Target, a segment of a bifunctional (p)ppGpp synthetase/guanosine-3',5'-bis(diphosphate) 3'-pyrophosphohydrolase from Pseudomonadota: VQWGEELNRRFDCRIRLLINNEKGILARVAAEIGESDGNITYVGMDEDDENMMTQLRFTIQVKDRVHLAHLIRNLRRVAGVNRVERERS

Starting binder, a nanobody: QVQLQESGGGVVGPGGSLRLACAFSGRTDDITQVAWFRQTPGEERDFVAAIFFRFDFTSYGDFVEGRFTITRDNAKNTVNLQMNFLKPEDTADYYCAAYESKVGGGEPPYWGQGTQVTVSS

The predicted pose of the binder on its target:
Amino acid sequence: VQWGEELNRRFDCRIRLLINNEKGILARVAAEIGESDGNITYVGMDEDDENMMTQLRFTIQVKDRVHLAHLIRNLRRVAGVNRVERERS
Amino acid sequence: QVQLQESGGGVVGPGGSLRLACAFSGRTDDITQVAWFRQTPGEERDFVAAIFFRFDFTSYGDFVEGRFTITRDNAKNTVNLQMNFLKPEDTADYYCAAYESKVGGGEPPYWGQGTQVTVSS
Repeated sequence: VQWGEELNRRFDCRIRLLINNEKGILARVAAEIGESDGNITYVGMDEDDENMMTQLRFTIQVKDRVHLAHLIRNLRRVAGVNRVERERS
Repeated sequence: QVQLQESGGGVVGPGGSLRLACAFSGRTDDITQVAWFRQTPGEERDFVAAIFFRFDFTSYGDFVEGRFTITRDNAKNTVNLQMNFLKPEDTADYYCAAYESKVGGGEPPYWGQGTQVTVSS
């Protein structure tokens, strides 16, 4: 499994989060991605007319699918994060 | 319409420093983040660094290893990449990309034309 790392390159993935609309949540989510060894290349945010929930979209560089799964699991534990999904690219 | 211009590239010896700049002009109010990428001939471009305007956050590619710093100069509509301890492996064309993230991500960025960095061995 560790033998013959393909290209020594990370791959891009997109994830979507549904988060509480509260101060500092974006910074906390971004920090968790970094702590989980993800490199954020893009962030998008959709404003909610009701200001109840915010949708975040990240493009991140990860090493493999296992790394992505761990990162998503970690994000789901962040306070204020209600849903985390991998987007099909 | 947004126009980007990179500058600051050049030739430097190993261990040297360069400061790249990405200046934006035109309709810049909607730009929410800027990233730098690099590319060597025949290879896919590599992510170097990103800065996000809505919050104080920066992100770096693995190969940066703490050697580069991305910063924003709001007064000049410029994003800078300070590159220290340069290695021959850093030789590449460097491009900045500016994003409008209002419309739900995945939107193609505006690209500059690139600035060449050459680190002699």

The site spans a target helix bearing L26, A27 and A30 and a neighboring strand running from N39 to M45. The binder's F55 and F57, in CDR2, lie against the helix. Its Q33, F47, F52, S59 and Y99 line the strand, while its D62 pairs with target R10. Both chains are numbered sequentially, with no antibody numbering scheme.

Every structure and binding effect here is computed, and none has been measured. Each mutant is made from the working design, the best so far, and compared with it. All mutations are in the binder.

Is the mutant carrying Y99H and G104R predicted to bind better or worse than the working design, which for now is the starting nanobody?

Far worse. In CDR3, Y99 rests against target Y42, and G104 only grazes target D46 and R57. The mutant cannot be placed reliably, so its contacts are unknown. Histidine offers a smaller, more polar ring, and arginine brings bulk and positive charge near target R57. Either could be responsible, and neither is kept.

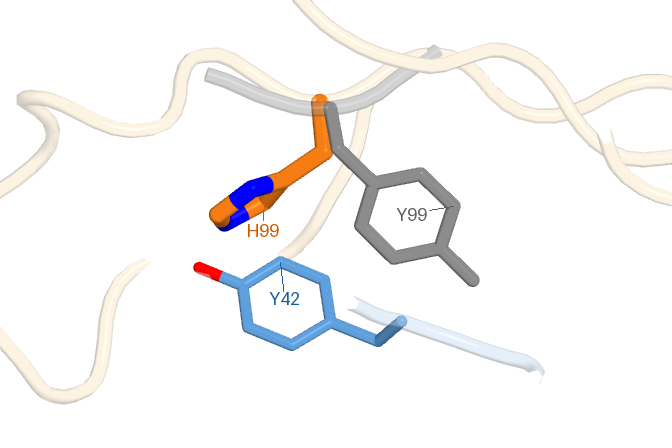
Y99H beside target Y42, with the mutant laid onto the earlier pose, the old side chain gray, the new one orange and the target's residues blue. Here and below, any dashes link polar atoms that lie close in one sampled model; only those that persist from model to model count as bonds in the text.

After Y99D and E100T, is the binder expected to attach better than before?

No, it is expected to attach far less well. Again no trustworthy pose emerges. Binder E100 only brushes target Y42, whereas Y99 leans on it. Putting a charged carboxylate against that aromatic ring is plausibly costly, though the pair does not separate this from the effect of threonine. The starting design stays.

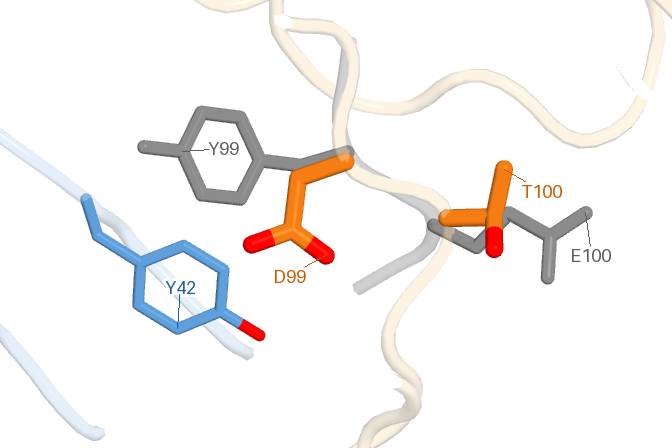
Y99D and E100T near target Y42, with the mutant laid onto the earlier pose.

Where does G106W rank against the working design in predicted binding?

Above it. This CDR3 glycine has no lasting contact with the target, but tryptophan settles against target R14, Y42, R57 and F58. The backbones of binder G104 and G105 gain hydrogen bonds to target D46 and R57, respectively, and binder Q33 gains one to the target T41 backbone. A broad indole suits both aromatic neighbors and the flat faces of arginines, so it probably fills unused surface and steadies the loop. G106W joins the working design.

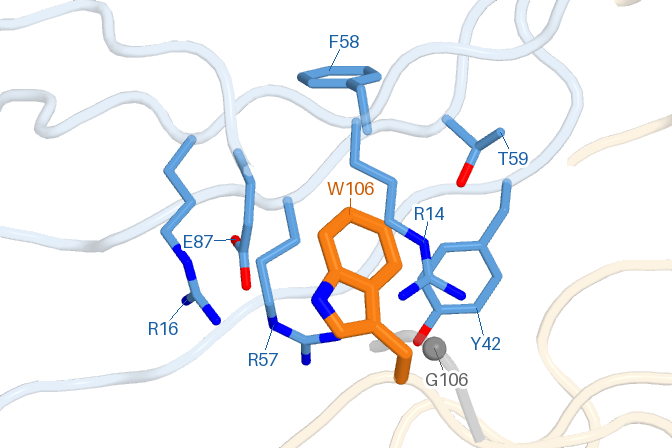
G106W among target R14, R16, Y42, R57, F58, T59 and E87.

Do F52W and S101D together make a better binder in the prediction?

No, a poorer one. F52, in CDR2, covers target I40 through V43, while tryptophan reaches only V43. In CDR3, S101 skims target V43 to M45. Aspartate there touches G44, hydrogen-bonds to Y42 and the M45 backbone, and forms a salt bridge with R57, but it also sits near the like charge of target D46. Binder V103 gains contact with D46 too. Lost strand coverage or charge repulsion may outweigh the additions, and both mutations are dropped.

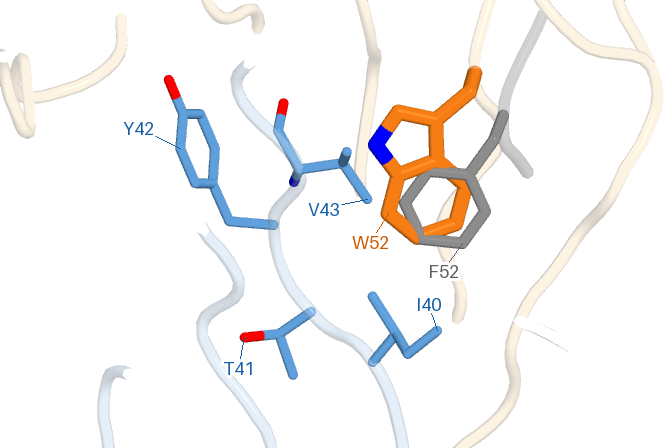
F52W beside target I40, T41, Y42 and V43.

Does predicted binding survive Y99K intact?

No, it weakens. Lysine still lies against target Y42, as tyrosine does, but the hydrogen bonds from binder Q33 to the target T41 backbone and from the binder G104 backbone to target D46 disappear. A flexible, charged side chain here seems to unsettle its surroundings even while preserving the local contact. Y99 stays for now.

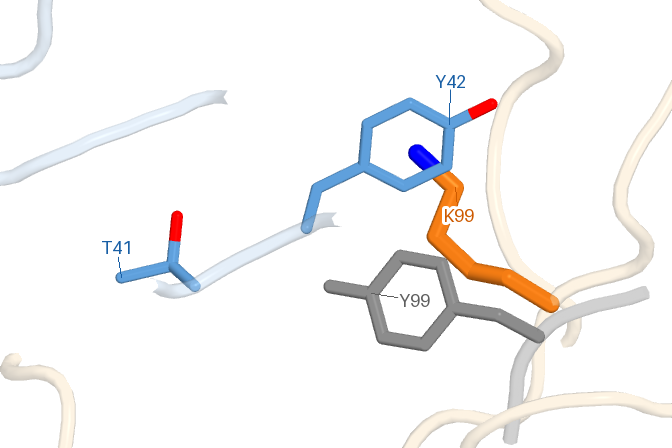
Y99K beside target T41 and Y42.

Would F57Y with E107D raise or lower predicted binding?

It would raise it. Tyrosine keeps the phenylalanine's contacts with target A30 and I40, and its hydroxyl allows a hydrogen bond to the A30 backbone. In CDR3, shortening E107 to aspartate gives up a hydrogen bond to target Y42 and leaves no steady contact. The added bond to the helix is an appealing explanation, although neither mutation is tested alone. Both are carried forward.

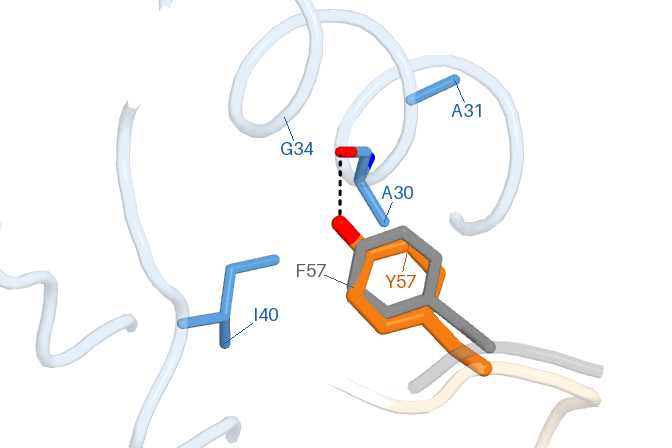
F57Y beside target A30, A31, G34 and I40.

Does the modelled binder hold the target more tightly after F55R?

No, far less tightly. In the working design, F55 nestles against target L26, A30 and V43. Arginine instead forms a salt bridge with target D49, and the binder shifts. Its F47 gains contact with target I40, but its Y57 loses the nonpolar contacts with A30 and I40, and its D62 no longer rests against R10. The phenyl ring appears to be a hydrophobic anchor that a salt bridge elsewhere cannot replace. F55 is retained.

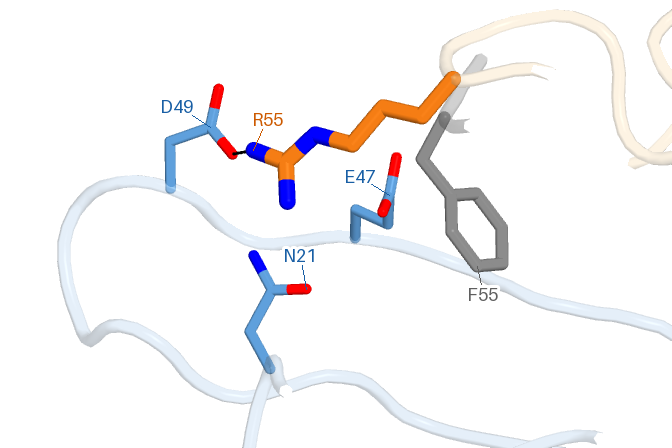
F55R with target N21, E47 and D49, with the old binder laid onto the new pose.

How should Y57L be ranked against the working design for expected binding?

Below it. Leucine still touches target A30, but it loses the contact with I40 and cannot make tyrosine's hydrogen bond to the A30 backbone. Binder F55 also loses touch with target V43. Hydrophobicity alone seems insufficient here, since both aromatic residues tried span the gap from helix to strand and leucine does not. Y57 remains.

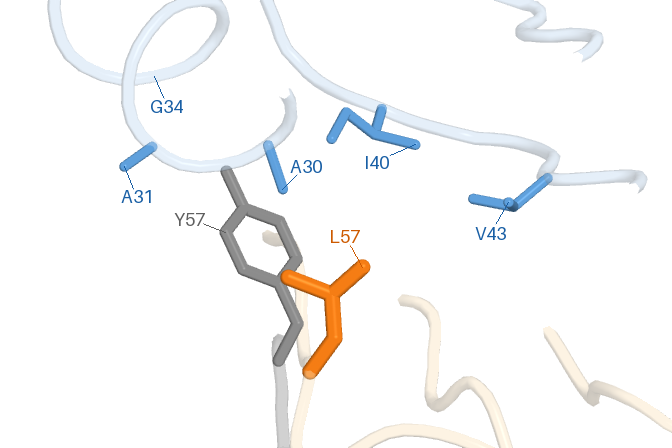
Y57L among target A30, A31, G34, I40 and V43.

Is the mutant with F52Y and G104Q predicted to be the better binder?

No, it is the poorer one. Tyrosine adds a hydrogen bond to the target I40 backbone and still touches I40 and V43, but gives up T41 and Y42. Binder S59 no longer nestles against I40 either. Glutamine at 104 loses the glycine's backbone hydrogen bond to target D46 and only skims D46 and R57. Either change could account for the drop, though both larger rings tried at 52 cover less of the strand than phenylalanine. Neither mutation is adopted.

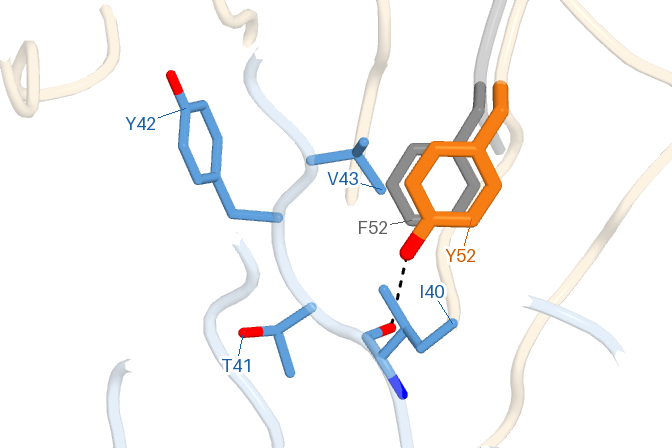
F52Y beside target I40, T41, Y42 and V43.

Does computed binding hold up under Y99A and P108Y?

Yes, and it improves. Alanine, small as it is, still touches target Y42. Where P108 has no steady contact, tyrosine lies against Y42 and hydrogen-bonds to the target T41 backbone.

The rest of CDR3 adjusts. Binder S101 pairs backbone to backbone with target M45, and V103 replaces K102 in a backbone hydrogen bond to target R57. Binder G104 loses its bond to D46 and W106 leaves Y42, while in CDR2, F55 regains target A27. Shrinking residue 99 may make room for the new ring, but the credit belongs to the pair. Both enter the working design.

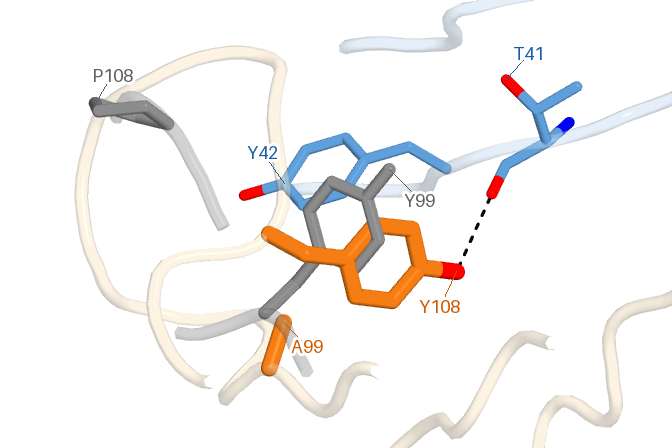
Y99A and P108Y beside target T41 and Y42.

Is binding expected to be better or worse with S59N and D107E?

Worse. In CDR2, asparagine keeps serine's hydrogen bond to the target I40 backbone, but rests against N39 instead of I40. Binder D107 by now forms a salt bridge with target R14, which glutamate preserves. Elsewhere, binder R54 gains contact with target M45, while Y57 loses its hydrogen bond to the A30 backbone. The longer side chain at 59 may disturb nearby Y57, though glutamate cannot be cleared of blame. Both are set aside.

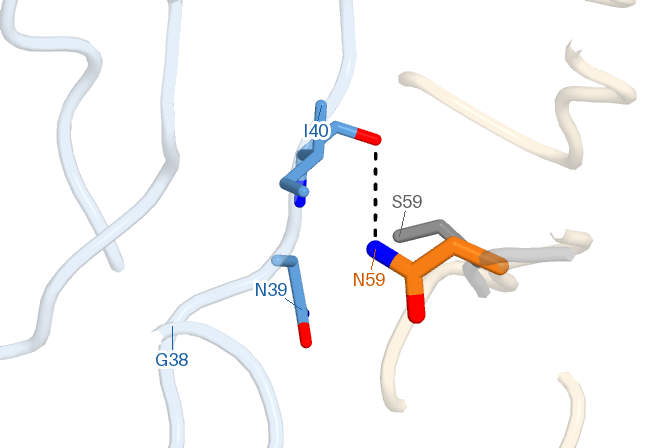
S59N beside target G38, N39 and I40.

With R54M and S101N, is the binder predicted to attach any better?

No, about as before. Arginine at CDR2 position 54 only grazes target M45, and methionine likewise only grazes V43 and M45. Asparagine at 101 touches M45 and hydrogen-bonds to its backbone, replacing serine's backbone pairing. Binder K102 and G105 gain backbone bonds to target R57 and Y42, respectively, while V103 and W106 lose theirs to R57 and T59, and F55 loses A27. These exchanges seem to cancel, and the working design is unchanged.

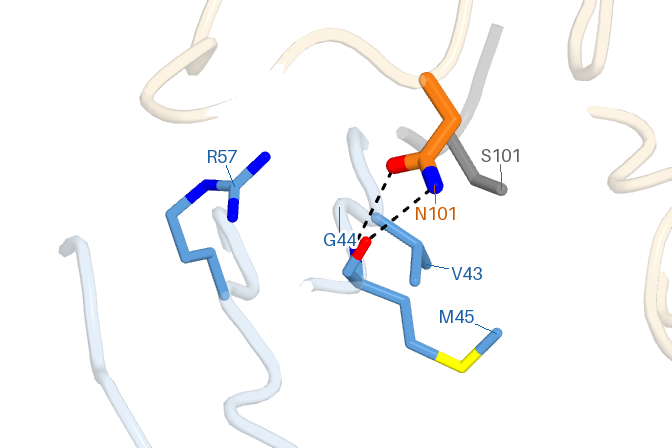
S101N beside target V43, G44, M45 and R57.

Where does the G105W mutant stand in predicted binding?

Level with the working design. Tryptophan keeps the glycine's backbone hydrogen bond to target R57, but its ring finds no lasting partner. Binder K102 takes over V103's bond to R57, V103 meets target D46, and S101 alters how it bonds to the M45 backbone. Unlike at neighboring 106, the extra bulk apparently has no surface to fill. G105 stays.

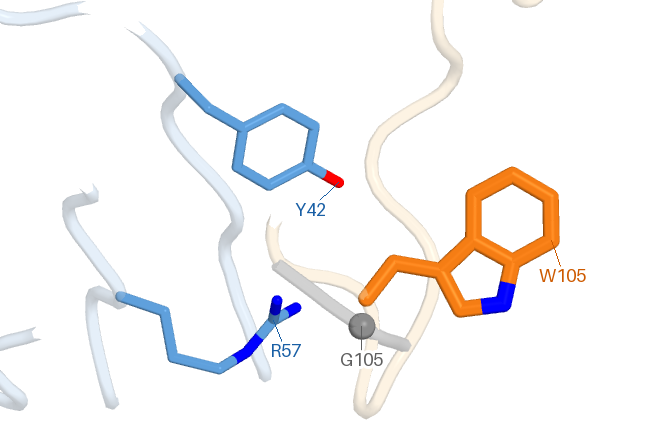
G105W near target Y42 and R57.

Are R54D and S59T expected to give a better binder?

No, the two designs are on par. Aspartate loses arginine's faint contact with target M45, and the tolerated charge reversal suggests that position 54 contributes little. Threonine, like serine, sits against target I40 and hydrogen-bonds to its backbone, so either small hydroxyl side chain seems to serve. The pair is not carried forward.

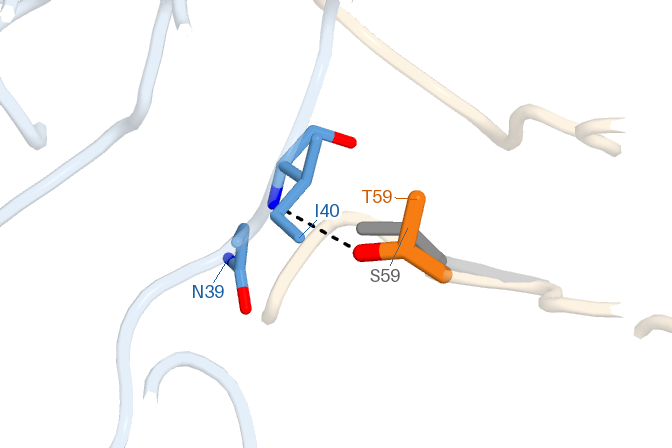
S59T beside target N39 and I40.

Does F52R leave modelled binding intact?

No, it weakens drastically. Phenylalanine lies across target I40, T41, Y42 and V43, and with arginine no dependable pose is found. There are no new contacts to inspect, but a long, charged side chain is probably a poor substitute for a nonpolar ring at the center of the interface. F52 is kept.

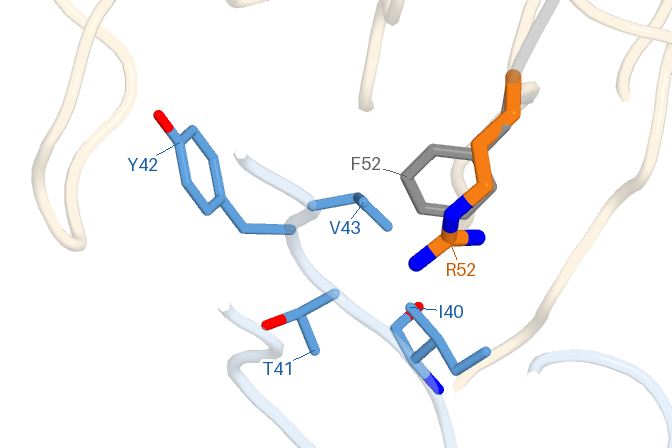
F52R beside target I40, T41, Y42 and V43, with the mutant laid onto the earlier pose.

Do R54K and Y108F make predicted binding better or worse?

Far worse. Lysine brushes target E47 where arginine brushes M45. Phenylalanine still lies against target Y42, but lacks the hydroxyl to bond with the T41 backbone. The binder shifts, with its F47 losing target T41 and Q61 and its F52 losing I40. New contacts from binder Q33, F37 and R45 to target Y42, T41 and N39, respectively, do not appear to compensate. Since mutants with methionine or aspartate at 54 hold level, the missing hydroxyl is the likelier cause, though it is not isolated. Neither mutation is kept.

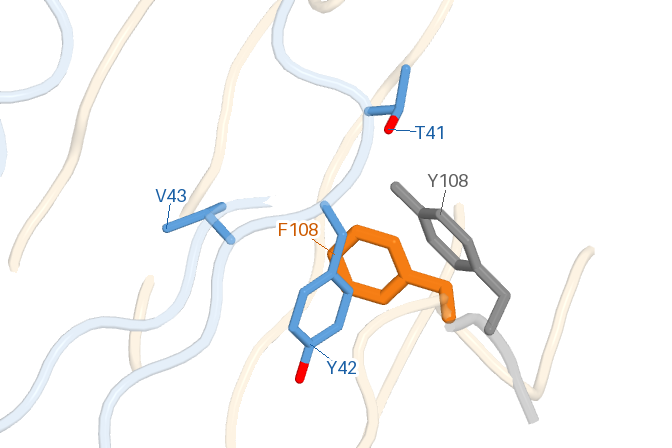
Y108F beside target T41, Y42 and V43.

The best design overall carries F57Y, Y99A, G106W, E107D and P108Y. It has a confidently modelled interface and is predicted to bind far better than the starting nanobody.

Its sequence is: QVQLQESGGGVVGPGGSLRLACAFSGRTDDITQVAWFRQTPGEERDFVAAIFFRFDYTSYGDFVEGRFTITRDNAKNTVNLQMNFLKPEDTADYYCAAAESKVGGWDYPYWGQGTQVTVSS

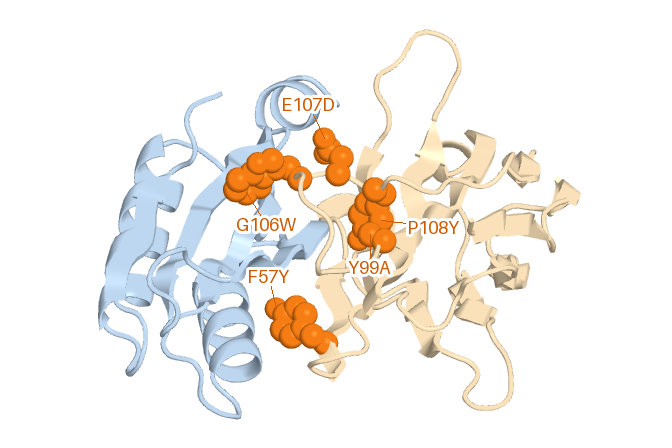
The whole final complex, with the target pale blue, the binder pale orange and the side chains that differ from the start as orange spheres.

For this target, the predictions favor aromatic side chains spread over the helix and strands. Binder F52 covers target I40 through V43, F55 fills the hydrophobic patch around L26 and A30, and Y57 spans A30 and I40. In CDR3, W106 lies among target R14, R57 and F58, while Y108, paired with a small alanine at 99, meets Y42.

The favored polar contacts often reach the target's backbone: from Y57 to A30, from serine or threonine at 59 to I40, and from Y108 to T41. The final design also retains framework F47 against target T41 and Q61, and its acidic D46, D62 and D107 pair with target R9, R10 and R14, respectively. Binder positions 54 and 105 look comparatively tolerant.

The predictions argue against arginine at 52 or 55, leucine at 57 and lysine at 99. With less certainty, because these mutations come in pairs, they also disfavor histidine or aspartate at 99, larger rings at 52, asparagine at 59 and loss of the hydroxyl at 108. A new salt bridge or hydrogen bond is not expected to help when it comes at the cost of the central aromatic contacts.